Engineer: How does a nanobody grip a helical surface where valines and a tryptophan lie among charged side chains? It has to cover the nonpolar patch while accommodating the charges around it. The target is an Actinomycetaceae ribbon-helix-helix domain protein, the antitoxin component of a toxin-antitoxin system.

Target sequence: MLTYNELTRGGTMDRDSLYDAARQALSREGHEDGGPGFRLDCVDAVTRWVVAVAVEKAAATTLLDADIQGASTVEDLVDLADVQTQAADRRAGA

Starting nanobody: QVQLVETGGGLVQPGGSLRLSCTASGFTGEIYLRTWYRQAPGKQRELVAVIRVASDNPNYTDSVRGRFTISRDNTKNMVYLQMNSLKPEDTAVYYCNVLTSVSWGQGTQVTVSS

Here is the predicted structure of the unmutated complex.
Amino acid sequence: MLTYNELTRGGTMDRDSLYDAARQALSREGHEDGGPGFRLDCVDAVTRWVVAVAVEKAAATTLLDADIQGASTVEDLVDLADVQTQAADRRAGA
Amino acid sequence: QVQLVETGGGLVQPGGSLRLSCTASGFTGEIYLRTWYRQAPGKQRELVAVIRVASDNPNYTDSVRGRFTISRDNTKNMVYLQMNSLKPEDTAVYYCNVLTSVSWGQGTQVTVSS
Repeated sequence: MLTYNELTRGGTMDRDSLYDAARQALSREGHEDGGPGFRLDCVDAVTRWVVAVAVEKAAATTLLDADIQGASTVEDLVDLADVQTQAADRRAGA
Repeated sequence: QVQLVETGGGLVQPGGSLRLSCTASGFTGEIYLRTWYRQAPGKQRELVAVIRVASDNPNYTDSVRGRFTISRDNTKNMVYLQMNSLKPEDTAVYYCNVLTSVSWGQGTQVTVSS
């Protein structure tokens, strides 16, 4: 079916899991359209932190408060978490 | 078992102040985010304030920013919501919670009326 599954095998399923965590957190807070382009700047600040903590838990990492405050979209948060987990994987893989 | 207990609500005039307290008992695990929600009659529950435990960093919805202050003490099981310059639209039942809990306490009623 999807040859794209082969291409994503090298990364992980972590990005999908991170997006799912963000979507579920947004849904619990009344935002049903929580895709990657969802603008965190356009909701109240409390929603941003709920989403950020949900992504941190799913990624098993801790983001800097300044980076969380600077994220404009859900994709920005996921990118931050992904970079941190990739760096950790490289060190563990050595 | 986790129990969430909210106290400190009451009847107050517009412009007045109240301090809500939240005790979490029966839980010794890690708590990542402490929250306050409120639910006004006929409305959905809305998130009001959060405090990130790892950094002790508070955040607020726009409608309460500058008037409400969330804080917690060193025990990590006690959270407060200082509410100043109260308005009639702040009338609601206030609930505290934690990120990982699916249970709710009874809440504490705040009524702002002249």

Analyst: All structures and binding effects here are computed, not measured. Each round is compared with the parent sequence, the best design up to that point.

Engineer: What does mutating the binder's arginine 52 to histidine, in CDR2, do?

Analyst: It is predicted to weaken binding greatly. Arg52 lies against the target's Trp49, forms salt bridges with its Glu56 and Asp65, and hydrogen-bonds to its Leu63 backbone. The variant has no reliable pose, but a shorter, mostly neutral histidine probably cannot maintain that network.

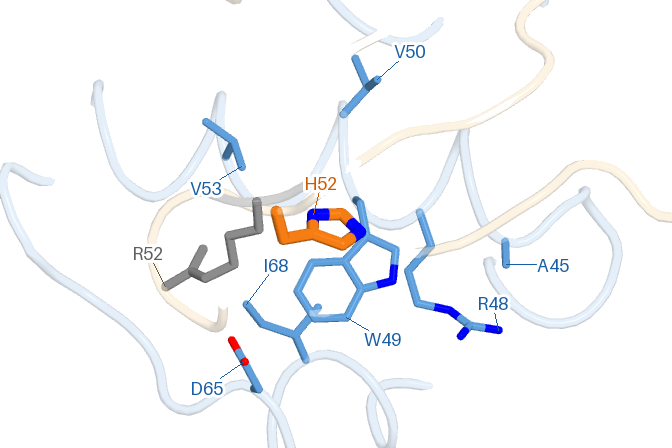
Arginine 52 to histidine is overlaid on the parent pose, with the old side chain gray, the new one orange, and target residues including Trp49 and Asp65 blue. Only one of the repeated predictions is pictured each time, with dashes for its possible hydrogen bonds; the text goes by what most predictions agree on, which may be fewer bonds.

Engineer: And arginine 52 to histidine together with leucine 33 to phenylalanine, in CDR1?

Analyst: That also ranks far lower. The parent's Leu33 touches target Val50 and Val53, and the new contacts are uncertain. Phenylalanine does not rescue the histidine mutation, though its own effect is unknown.

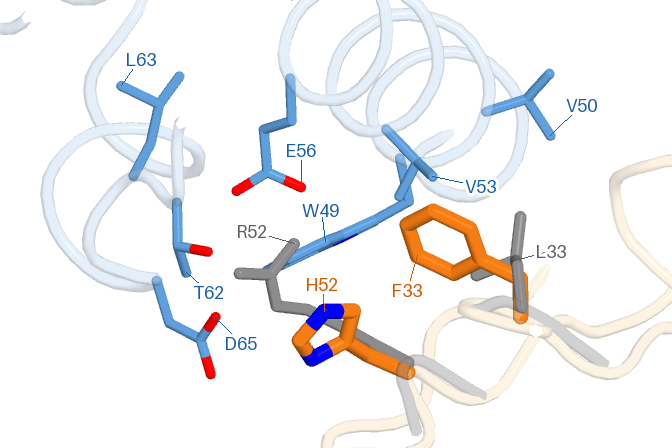
Arginine 52 to histidine and leucine 33 to phenylalanine are overlaid near target Trp49, Val50 and Val53.

Engineer: What about asparagine 57 to glutamate, in CDR2?

Analyst: It ranks lower. Asn57 hydrogen-bonds to target Asp65. Glutamate cannot be placed with confidence, but repulsion between the two carboxylates is a plausible cause.

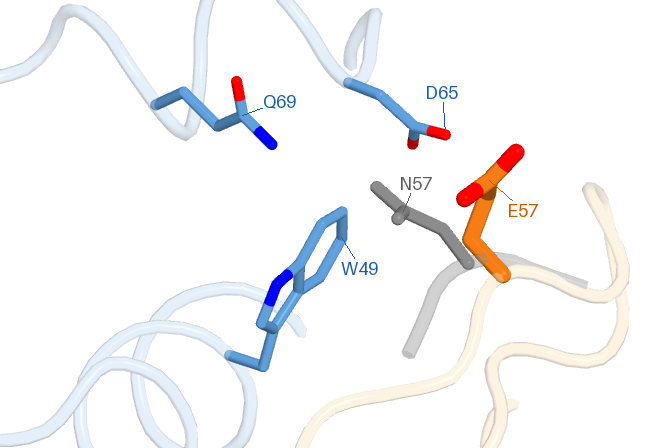
Asparagine 57 to glutamate appears with target Trp49, Asp65 and Gln69.

Engineer: Leucine 33 to isoleucine, with valine 50 to tyrosine in CDR2?

Analyst: The pair is predicted to impair binding severely. The binder's Val50 meets target Val46, while its Leu33 covers target Val50 and Val53. Added bulk or altered branching might spoil this fit, but no dependable pose shows how.

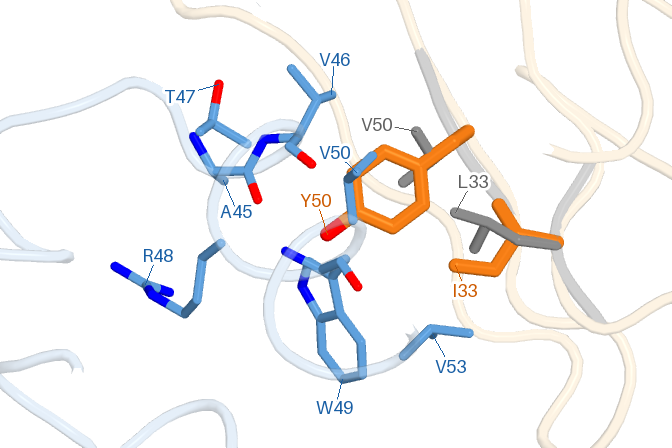
Valine 50 to tyrosine and leucine 33 to isoleucine are superimposed near target Val46, Val50 and Val53.

Engineer: Suppose we change tyrosine 32 to serine in CDR1, with arginine 52 to tyrosine and serine 55 to tyrosine in CDR2?

Analyst: That design ranks far lower, and its placement is unclear. Besides removing Arg52, it replaces Tyr32, which rests on target Val53 and Lys57, and Ser55, which hydrogen-bonds to target Asp65. Any of these could contribute.

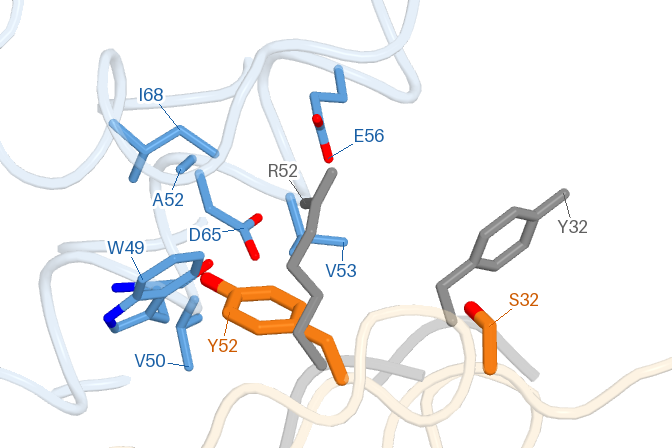
Arginine 52 to tyrosine and tyrosine 32 to serine are overlaid near target Trp49, Val53 and Glu56.

Engineer: How does asparagine 57 to phenylalanine fare?

Analyst: It is predicted to strengthen binding, and the variant becomes the parent sequence. The hydrogen bond to target Asp65 gives way to packing against the target's Trp49 and Asp65. Covering the tryptophan with an aromatic ring apparently outweighs the lost polar contact.

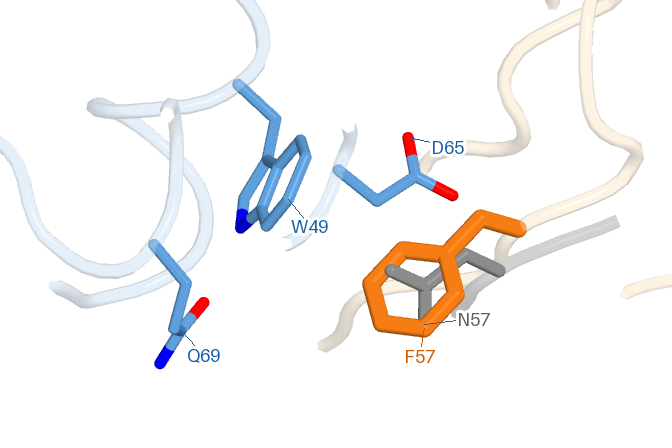
Asparagine 57 to phenylalanine is shown beside target Trp49 and Asp65.

Engineer: Next, tyrosine 32 to leucine, phenylalanine 57 to proline and, in CDR3, leucine 99 to tyrosine?

Analyst: Together they are predicted to weaken binding sharply. The rings of Tyr32 and Phe57 disappear, and a larger residue replaces Leu99, which touches target Val53. Proline may also strain CDR2, but without a trustworthy pose the cause stays open.

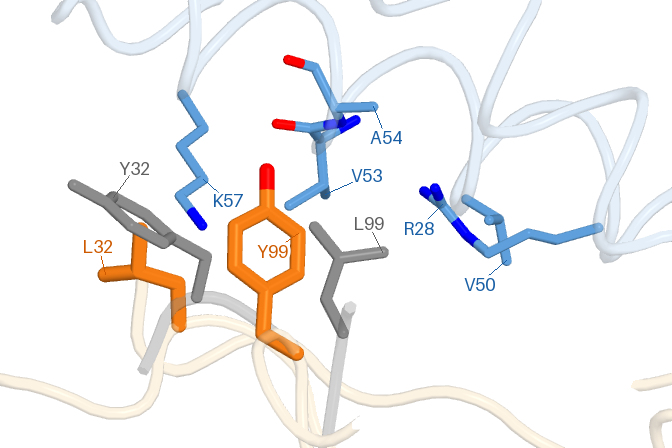
Leucine 99 to tyrosine and tyrosine 32 to leucine are superimposed near target Val53 and Lys57.

Engineer: What of arginine 52 to leucine and alanine 54 to threonine in CDR2, plus threonine 100 to aspartate in CDR3?

Analyst: This ranks far lower, with no settled pose. The parent's Ala54 only grazes target Thr62, as its Thr100 does target Arg28 and Lys57. Losing the Arg52 salt bridges is the likeliest explanation, though it is not isolated here.

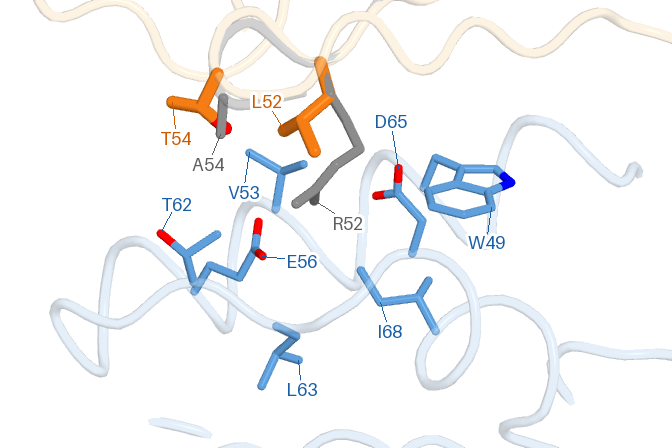
Arginine 52 to leucine and alanine 54 to threonine are overlaid near target Glu56, Thr62 and Asp65.

Engineer: Phenylalanine 57 to glycine alone?

Analyst: It is predicted to impair binding greatly. The new geometry is uncertain, but glycine has no side chain to cover target Trp49 and Asp65, and it may loosen the loop.

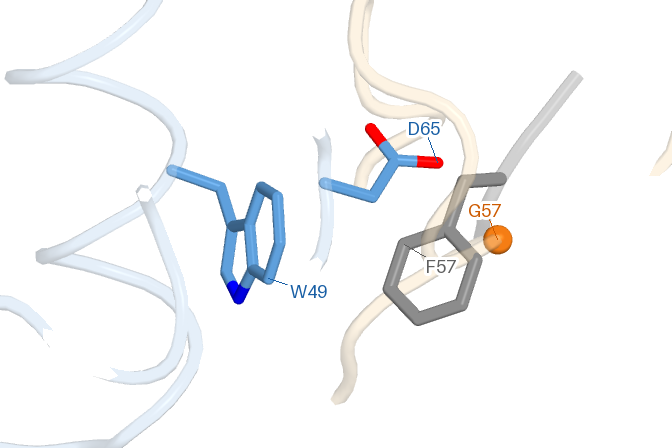
Phenylalanine 57 to glycine is overlaid beside target Trp49 and Asp65.

Engineer: How about serine 55 to threonine, with valine 102 to aspartate in CDR3?

Analyst: The ranking is essentially unchanged, so the parent sequence stays. Thr55 keeps the hydrogen bond to target Asp65 and adds packing there. Asp102 forms a salt bridge with target Arg28, whereas valine has no steady contact. However, binder Asn59 loses its hydrogen bond to target Trp49, perhaps offsetting the gains.

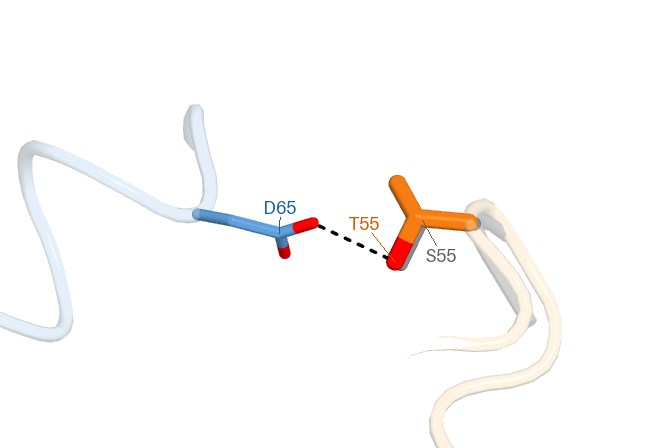
Serine 55 to threonine appears with target Asp65.

Engineer: And leucine 33 to phenylalanine with phenylalanine 57 to tyrosine?

Analyst: That combination ranks far lower and cannot be positioned reliably. A ring at 33 might crowd target Val50 and Val53, or the added hydroxyl might fit poorly by target Trp49 and Asp65. Neither mutation is tested alone.

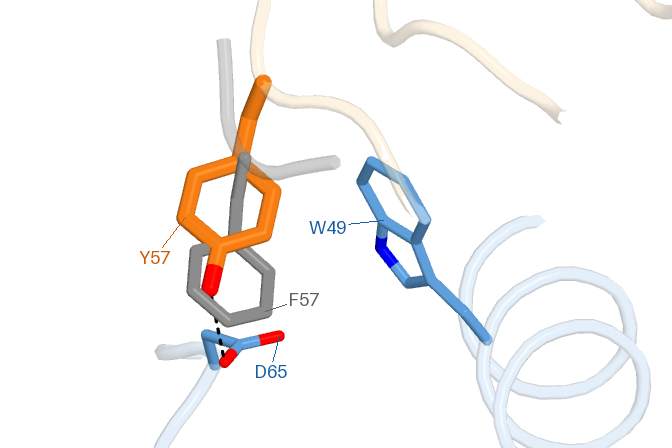
Phenylalanine 57 to tyrosine is shown with target Trp49 and Asp65.

Engineer: What does phenylalanine 57 to aspartate do?

Analyst: Binding is predicted to weaken greatly. No clear pose emerges, but the mutation removes the ring from target Trp49 and presumably brings a negative charge near target Asp65, as glutamate would.

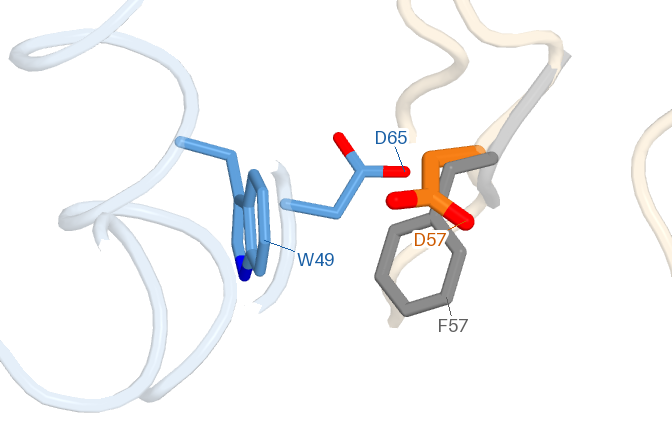
Phenylalanine 57 to aspartate is superimposed beside target Trp49 and Asp65.

Engineer: Tyrosine 32 to arginine, with threonine 100 to glycine?

Analyst: This ranks far higher and becomes the parent sequence. Arg32 retains the packing against target Val53 and Lys57, adds packing and a salt bridge with target Glu56, and hydrogen-bonds to the target's Thr61 backbone. Gly100 brushes only target Arg28. Meanwhile, binder Phe57 loses contact with target Asp65, and binder Asn59 loses its hydrogen bond. Arginine's reach and charge plausibly explain the gain, but glycine may contribute.

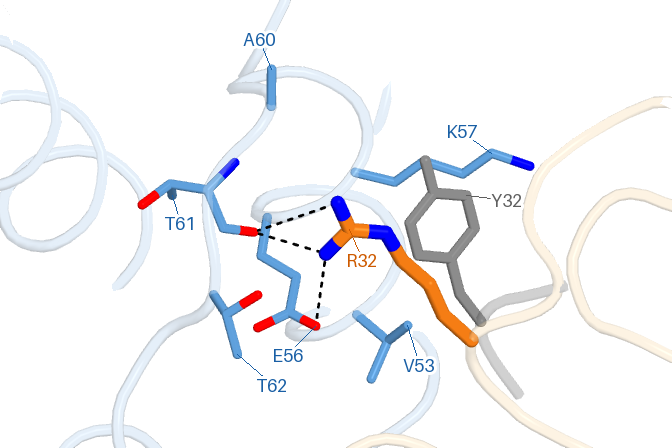
Tyrosine 32 to arginine appears among target Val53, Glu56, Lys57 and Thr61.

Engineer: What about phenylalanine 57 to valine, with leucine 99 to isoleucine and serine 101 to proline in CDR3?

Analyst: They are predicted to impair binding severely. Val57 still meets target Trp49, and Pro101, like serine, skims target Arg28. But Leu99 in this parent covers target Val50, Val53 and Ala54, while Ile99 reaches only the first. Binder Ser55 also loses its bond to target Asp65. In the binder's framework, Leu47 gains contact with target Val50, and Thr61 trades packing against target Val46 for a hydrogen bond to target Asp44. The interface seems to shift, with no single mutation clearly responsible.

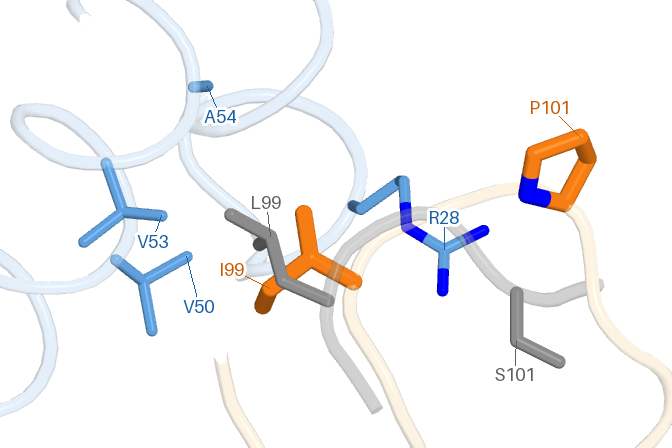
Leucine 99 to isoleucine and serine 101 to proline are shown with target Arg28, Val50, Val53 and Ala54.

Engineer: Arginine 32 to lysine, with serine 101 to glycine?

Analyst: The pair ranks lower. Lys32 still lies against target Val53 and Lys57 but loses the links to target Glu56 and Thr61. Gly101 gives up a faint contact with target Arg28, while binder Asn59 gains one with target Ala45. Positive charge alone may be insufficient at 32, although glycine could also matter.

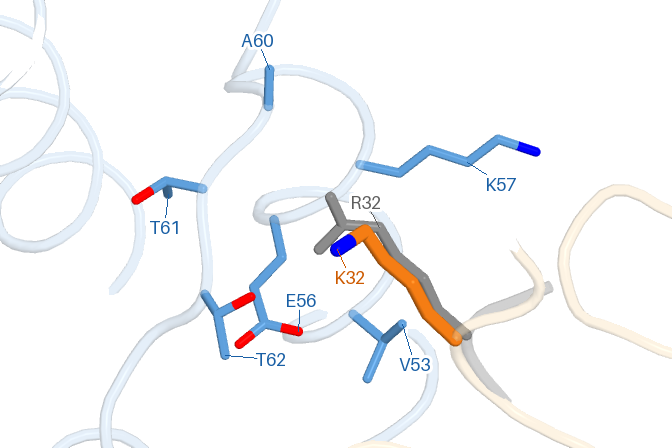
Arginine 32 to lysine appears near target Val53, Glu56, Lys57 and Thr61.

Engineer: And serine 55 to threonine, leucine 99 to aspartate and valine 102 to aspartate?

Analyst: They are predicted to improve binding, and all are kept. Asp99 gives up target Val50 and Ala54, keeps target Val53, and forms a salt bridge with target Lys57. Thr55 adds packing to the hydrogen bond with target Asp65, while Asp102, like the valine it replaces, only grazes target Arg28. Binder Leu33 and Val50 now reach target Trp49, and Phe57 regains target Asp65, though binder Thr61 leaves target Val46. The mutations at 55 and 102 are neutral together on an earlier parent, which points to Asp99 without proving it.

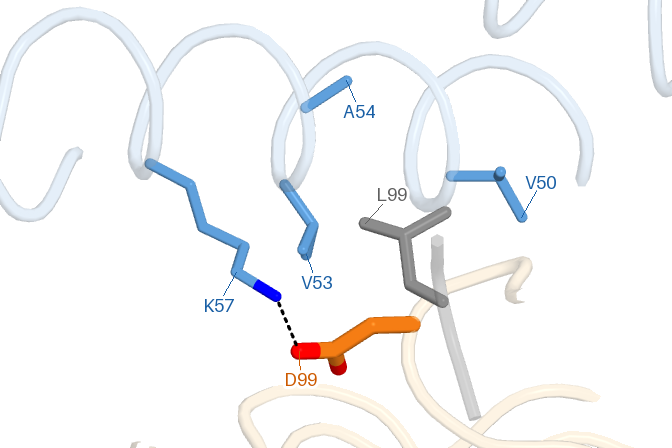
Leucine 99 to aspartate is shown with target Val50, Val53, Ala54 and Lys57.

Engineer: Which design is best overall?

Analyst: That one, which ranks far higher than the start and has a confidently modelled interface. It carries Arg32, Thr55, Phe57, Asp99, Gly100 and Asp102.

Final sequence: QVQLVETGGGLVQPGGSLRLSCTASGFTGEIRLRTWYRQAPGKQRELVAVIRVATDFPNYTDSVRGRFTISRDNTKNMVYLQMNSLKPEDTAVYYCNVDGSDSWGQGTQVTVSS

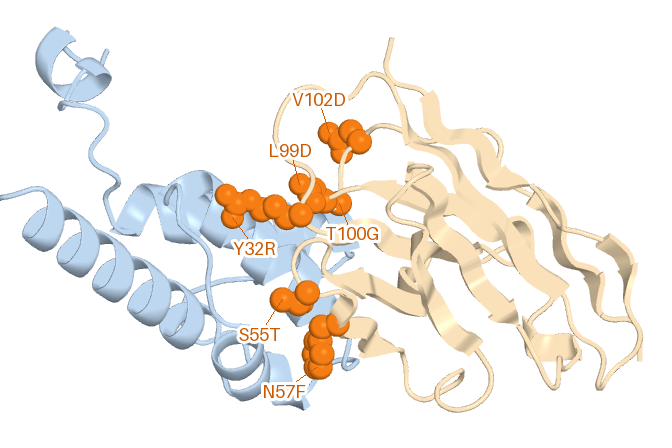
The whole complex shows the target in pale blue, the binder in pale orange, and side chains that differ from the start as orange spheres.

Engineer: So what does this target want from a binder?

Analyst: The predictions favor a nonpolar center bordered by matched polar groups. Binder Leu33, Leu47, Val50 and Phe57 cover the target's Val46, Trp49, Val50 and Val53. Around them, arginines at 32 and 52 reach target acids and backbone, and a small hydroxyl residue at 55 bonds to target Asp65. Binder Asp99 pairs with target Lys57, Tyr37 bonds to target Glu29, and the Gly100 backbone bonds to target Arg28.

The predictions disfavor replacing Arg52 or putting an acid or glycine at 57. Larger rings at binder positions 33 and 50, and lysine in place of Arg32, also look unfavorable, though that evidence comes only from combined mutations.